# Mutating a nanobody against a toluene tolerance protein

The target is a toluene tolerance protein from the bacterial family Oceanospirillaceae, and the binder is a 125-residue nanobody.

Target sequence: MKRLLTSVALMLSLLLPTLPAQASWEAASGVVEKVTQDMVTLLEEGVDINNDASLNDAMARVEQRLDGLIDFDYIAQRVMGKFYRRANDAERAHFATVFKHTMVKTYTKALAGFEISRVEVAPQGPESPEPDKQVVTLNVYSGAGTRYSLVNYMLERDGQWQLVNVILDGINLRLTFTNQFADLAERNNGNIQQVITSWESQVDSRVTKTEGS

Starting nanobody: QVQLVESGGGSVQAGGSLRLSCVASGDDLGNYAMGWFRQAPGKEREGVAALSIRSGRTYYADSVKGRFTVSLDNAKNTVYLQMNSLKPEDTALYYCAALDSDFYYRPSESNAEYWGQGTQVTVSA

The two are predicted to dock like this:
Amino acid sequence: MKRLLTSVALMLSLLLPTLPAQASWEAASGVVEKVTQDMVTLLEEGVDINNDASLNDAMARVEQRLDGLIDFDYIAQRVMGKFYRRANDAERAHFATVFKHTMVKTYTKALAGFEISRVEVAPQGPESPEPDKQVVTLNVYSGAGTRYSLVNYMLERDGQWQLVNVILDGINLRLTFTNQFADLAERNNGNIQQVITSWESQVDSRVTKTEGS
Amino acid sequence: QVQLVESGGGSVQAGGSLRLSCVASGDDLGNYAMGWFRQAPGKEREGVAALSIRSGRTYYADSVKGRFTVSLDNAKNTVYLQMNSLKPEDTALYYCAALDSDFYYRPSESNAEYWGQGTQVTVSA
């Protein structure tokens, strides 16, 4: 009689839940779709990018919606690339802060000027061999009918789906920033603090040109 | 920095086999997956196989599944592409590439950071 309870406990330990890859993709795509709709709704309220108070308010609302949904710390680490291990903890934390601020500012300004007529989630592509790693493609249509393809790279961590990269019409944005960091580091003789200090002005100029297309 | 050097290309008749090699060197190789791409004349470069260095998991394009096998020799930092049952449509310039370690199952030019020089594979009818 006591051995039956032991056998039941052992059998229960073998019933660990596994998520099917399709269910994991649907969860990731749901997060991407929700965040996208929230950004569209937020920016329809209007933003005066030439008014500092209006812009700062929009940036704060954008940041609040993105908290926990975009892994800015992970992206910043990958952007630093080989220089991450050469940086001290203060430099790593400083760049993560500057990178997040720069990205939120740049994309708030770009999206405020962009007329979105339609957003659609493309069908699931190749099945991921790892359920916690999913790719979600968005098609974003401008008011003029131009289609932009945004390929969102999603990682699930601690029960949350987080964006870790975007491919915009074949342009890998994280790799583009990685190359920009490396170029700035070379031009500054490996001085990571100087790269961080100049980051916003250098990246804002280049990303604004990319987004304007 | 990562450097990639391919070898093992050549000519073979349909139904034959070839093995391509890619020797990788550089910093933090475990941060990458190794991919094989090919470009036939007048076509875009396409990903055909990949292997995650960290997990050992693999990806194959549908056109090569069951015929191609990608493998890793960690001691030599060398990735192999074993190509069996070769067809004339497999004729292409084959490239080794270093890919994002997390999204290797979606190999594309935009997902590749470093490239080898390419090695020619020619399959005669």

The site spans the target's strands around Lys133, Val135 and Tyr153, a loop from Pro126 to Glu130, and another holding Gly170 and Asn172. Helices add Tyr74, Leu175 and the positively charged Arg78, Arg85 and Arg174. The nanobody meets this surface mostly through CDR3, its third binding loop. Numbering is sequential along each chain and follows no antibody scheme.

All structures and effects on binding here are computed, with none measured. Each round is compared with the parent sequence, meaning the best design so far.

## Round 1: Tyr104Arg

Tyr104Arg ranks far below the starting design. In CDR3, Tyr104 rests against the target's Pro129 and hydrogen-bonds to Glu130, whereas the mutant cannot be placed reliably on the target. Arginine could in principle pair with that glutamate, but it probably cannot replace a flat ring lying against proline.

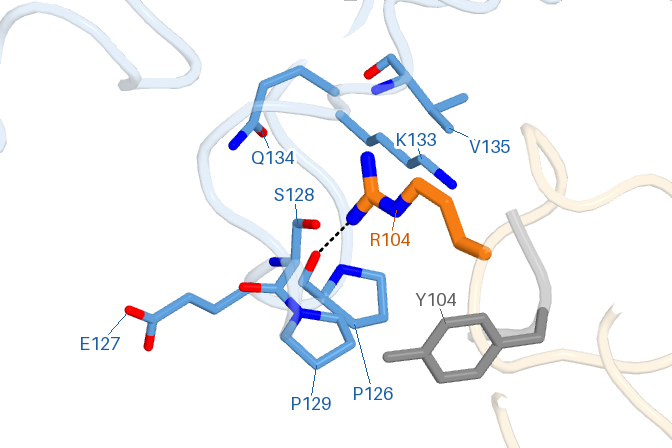
Tyr104Arg near the target's Pro129 and Lys133, with the old side chain gray, the new one orange and target residues blue. In every panel, a dashed line is a polar contact in that particular model; a bond that most other predictions lack is treated as absent in the text.

## Round 2: Asp102Val + Ser110His

Asp102Val + Ser110His is computed to be strongly unfavorable. Both sit in CDR3, where Asp102 hydrogen-bonds to the target's Tyr74 and forms a salt bridge with Lys133. Ser110 nestles against the target's Ile167 and Gly170, with a backbone hydrogen bond to Asn172. Valine removes a charge and histidine adds bulk, but no dependable complex emerges to show which matters.

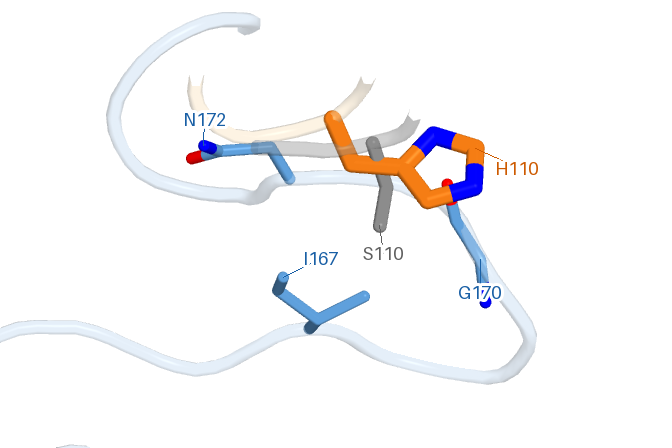
Ser110His beside the target's Ile167, Gly170 and Asn172.

## Round 3: Asn31Gly + Ser110Arg

Asn31Gly + Ser110Arg scores far below the parent sequence, and its binding geometry is uncertain. Asn31, in CDR1, only grazes the target's Arg78. A long arginine may not fit where serine meets the target's Gly170, although glycine could also loosen CDR1.

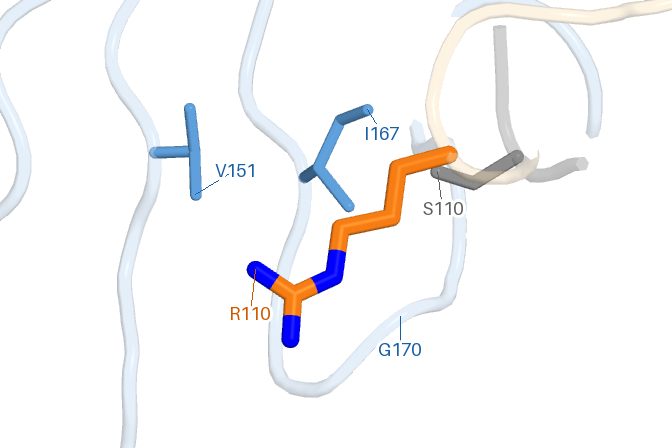
Ser110Arg with the target's Val151, Ile167 and Gly170.

## Round 4: Asp28Arg

Asp28Arg is predicted to impair binding severely. Asp28 gives CDR1 a salt bridge to the target's Arg85. Reversing its charge plausibly turns attraction into repulsion, though the mutant yields no trustworthy structure to confirm this.

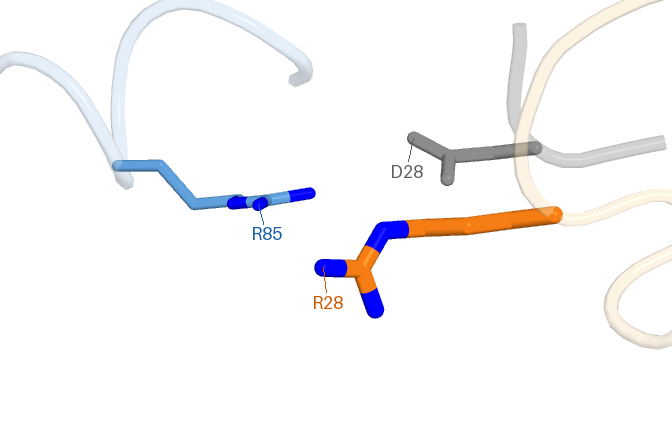
Asp28Arg and the target's Arg85.

## Round 5: Asp100Gln + Ser110Trp

By the score, Asp100Gln + Ser110Trp is far inferior. Asp100, in CDR3, forms salt bridges with the target's Arg78 and Arg174, which neutral glutamine cannot do. Tryptophan also demands much more room than serine. Either mutation could explain why the nanobody finds no convincing position.

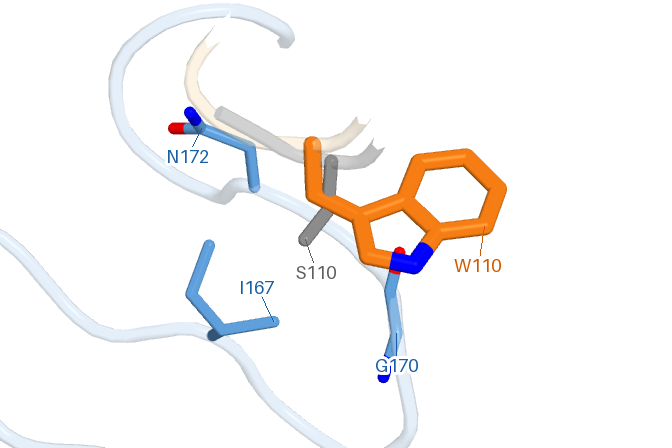
Ser110Trp near the target's Ile167, Gly170 and Asn172.

## Round 6: Glu113Tyr

Glu113Tyr ranks lower than the parent sequence. Both side chains lie against the target's Leu175, so the contacts at this CDR3 position do not explain the drop. Losing a negative charge near the target's arginines is one possible cost.

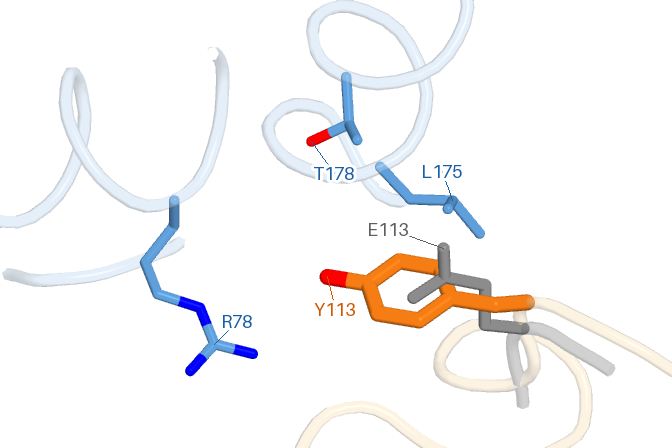
Glu113Tyr with the target's Arg78, Leu175 and Thr178.

## Round 7: Asp102Ser

Asp102Ser is computed to be highly unfavorable, leaving no well-defined complex. Serine is neutral and shorter than aspartate. It gives up the salt bridge to the target's Lys133, may fall short of Tyr74, and offers little surface in exchange.

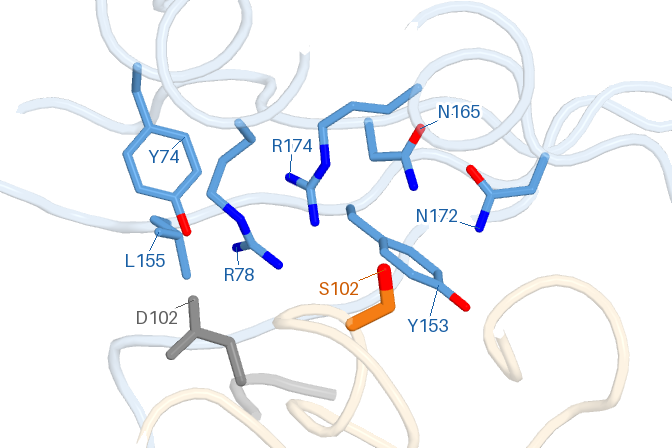
Asp102Ser, overlaid on the parent sequence's pose, near the target's Tyr74, Arg78 and Leu155.

## Round 8: Asp100Glu + Tyr104His

With Asp100Glu + Tyr104His, the design ranks much lower and its placement is unreliable. Glutamate keeps the charge that pairs with the target's Arg78 and Arg174, but its extra length may misalign it. Histidine presents a smaller ring to the target's Pro129 and may miss Glu130. The two effects cannot be separated.

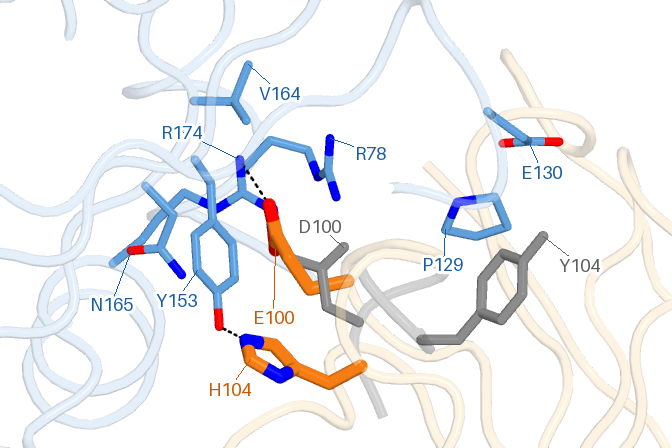
Asp100Glu + Tyr104His with the target's Arg78, Pro129, Glu130 and Arg174.

## Round 9: Ser55Tyr + Tyr105Leu

Ser55Tyr + Tyr105Leu is predicted to impair binding greatly. Ser55, in CDR2, just brushes the target's Glu130. Tyr105, in CDR3, covers the target's Ser128, Pro129 and Val135 and hydrogen-bonds to the backbone of Lys133. Leucine lacks both ring and hydroxyl, and the new tyrosine may crowd CDR2, but without a credible structure both explanations remain guesses.

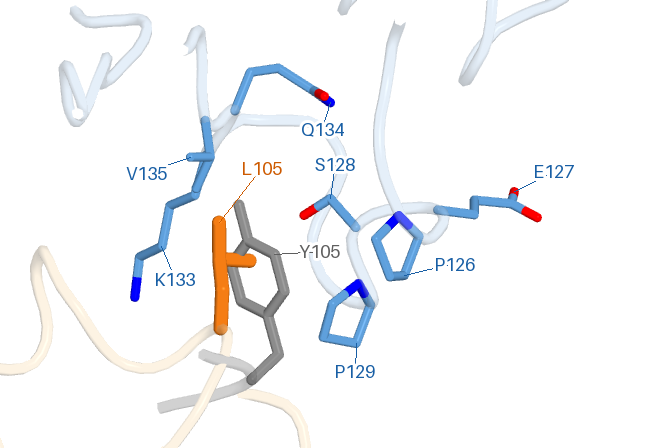
Tyr105Leu beside the target's Ser128, Pro129, Lys133 and Val135.

## Round 10: Asp102Arg + Arg106His

Asp102Arg + Arg106His scores far below the parent sequence, which is still the starting design. Arginine at 102 would bring a positive charge toward the target's Lys133. Histidine may lose the contact that the long Arg106 side chain makes with the target's Pro126 and Val135. The modelled complex is too uncertain to settle either point.

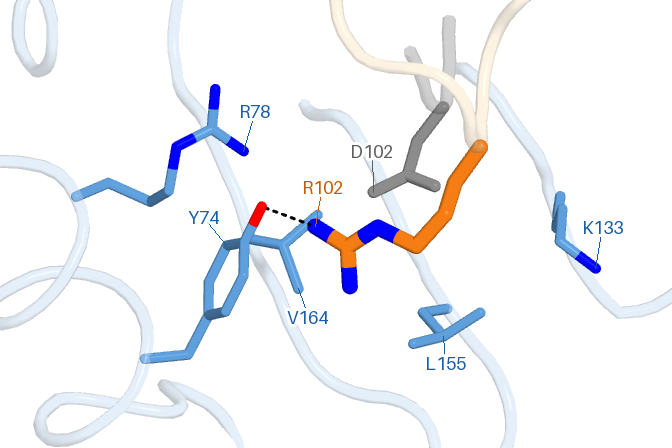
Asp102Arg among the target's Tyr74, Arg78 and Lys133.

## Round 11: Tyr105Trp + Arg106Gln

Tyr105Trp + Arg106Gln is predicted to improve binding, and the mutant becomes the parent sequence. Tryptophan loses tyrosine's hydrogen bond to the target backbone, but keeps contact with the target's Ser128, Pro129 and Val135 and spreads onto Pro126 and Lys133. Gln106 still meets the target's Pro126 and Val135. Elsewhere, Asp100 loses its salt bridge to the target's Arg78.

The broader ring may help, as may shedding a positive charge near a basic site. Neither mutation is tested alone, so the gain belongs to the pair.

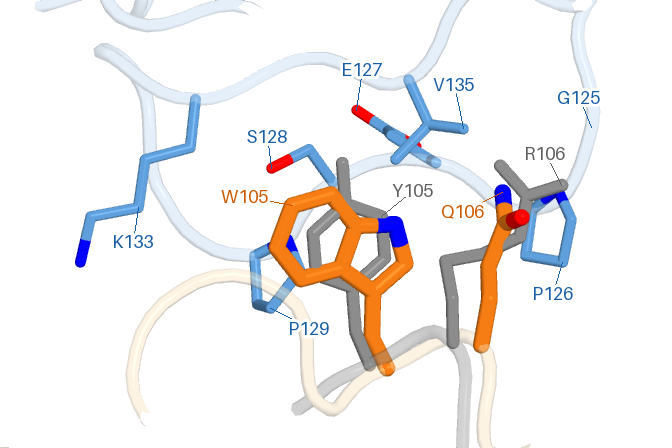
Tyr105Trp + Arg106Gln with the target's Pro126, Pro129, Lys133 and Val135.

## Round 12: Asp102Tyr

Asp102Tyr ranks higher and is carried forward. In the parent sequence, Asp102 hydrogen-bonds to the target's Tyr74 and now pairs with Arg78 as well as Lys133. Tyrosine trades these polar links for close contact with the target's Tyr74, Lys133 and Leu155, suggesting that a large ring can more than repay the lost charge.

Meanwhile, Arg54 in CDR2 gains a salt bridge to the target's Glu130, and the nanobody's Ser110 loses a hydrogen bond to the target backbone at Gly170.

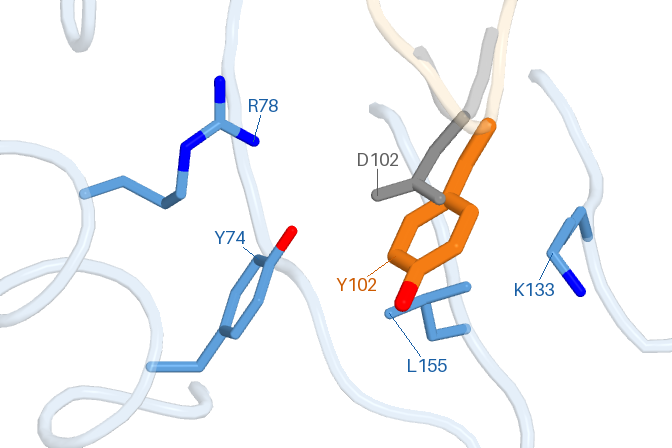
Asp102Tyr beside the target's Tyr74, Arg78, Lys133 and Leu155.

## Round 13: Tyr102Val

Tyr102Val is far inferior by the score, so tyrosine stays. Valine still touches the target's Lys133 but no longer reaches Tyr74 or Leu155. Salt bridges from the nanobody's Asp28 and Arg54 to the target's Arg85 and Glu130 also vanish, although Arg54 is relieved of its closeness to the like-charged Lys133. Valine seems to share serine's problem, having neither aspartate's charge nor tyrosine's reach.

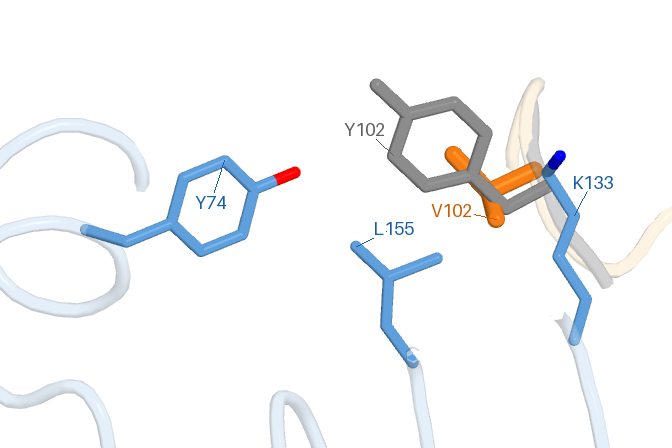
Tyr102Val with the target's Tyr74, Lys133 and Leu155.

## Round 14: Tyr104Trp + Trp105Gln

Tyr104Trp + Trp105Gln is computed to be very unfavorable and is dropped. Position 104 loses the tyrosine that hydrogen-bonds to the target's Glu130. Position 105 loses the tryptophan that lies across the target's loop and strand, hydrogen-bonding to the Pro126 backbone. No reliable arrangement emerges, and a large ring one position earlier apparently does not compensate.

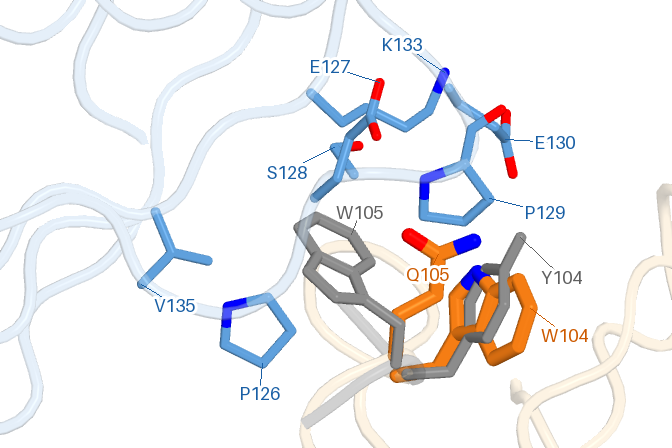
Tyr104Trp + Trp105Gln, overlaid on the parent sequence's pose, near the target's Pro126, Pro129 and Glu130.

## Round 15: Pro107Leu

Pro107Leu scores above the parent sequence and is kept. Neither residue makes lasting contact with the target, so the effect is probably indirect: removing proline's backbone constraint may let CDR3 settle differently. Neighboring Gln106 gains contact with the target's Tyr153, while Trp105 loses its contact and hydrogen bond with the target's Pro126. The nanobody's Ser55 also loses a hydrogen bond to the target's Glu130. These mixed shifts do not clearly explain the gain.

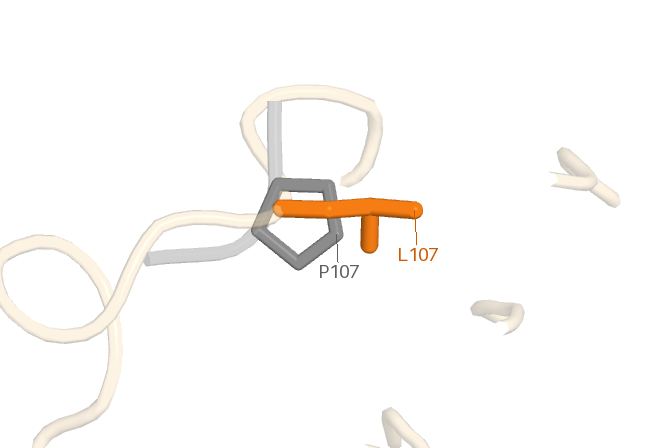
Pro107Leu, with no target residue close enough to be drawn.

## The final design

The best design carries Asp102Tyr + Tyr105Trp + Arg106Gln + Pro107Leu. It ranks far higher than the start, and its interface is predicted with confidence.

Final nanobody: QVQLVESGGGSVQAGGSLRLSCVASGDDLGNYAMGWFRQAPGKEREGVAALSIRSGRTYYADSVKGRFTVSLDNAKNTVYLQMNSLKPEDTALYYCAALDSYFYWQLSESNAEYWGQGTQVTVSA

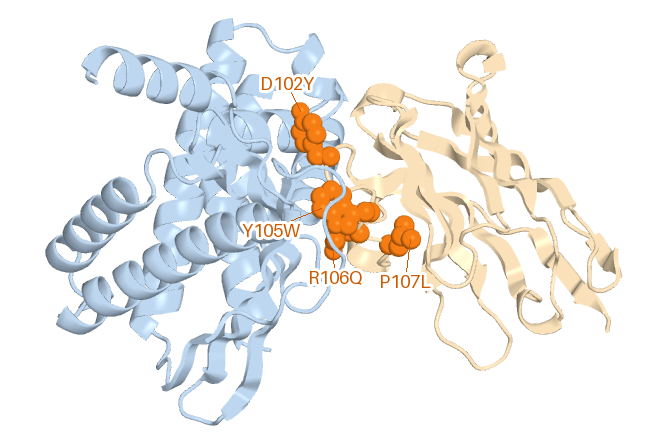
The final complex, with the target pale blue, the nanobody pale orange and side chains that differ from the start as orange spheres.

## What this target wants from a binder

The predictions favor an aromatic run in CDR3. Tyr102 meets the target's Tyr74, Lys133 and Leu155, and Phe103, never mutated, covers the target's strands around Val135, Tyr153 and Val164. Tyr104 and Trp105 lie against the target's loop at Pro129. Glutamine at 106 is favored in company with Trp105, and leucine is preferred to proline at 107.

Around this core, the predictions favor acidic side chains facing the target's arginines. In the final model, the nanobody's Asp28 pairs with Arg85, its Asp100 with Arg174, and its Glu113 with Arg78 and Arg174.

The clearest things to avoid are arginine at 28 or 104, small neutral residues at 102, and tyrosine at 113. Keeping aspartate at 100, a ring at 105 and a small residue at 110 also looks prudent, though that evidence comes only from paired mutations.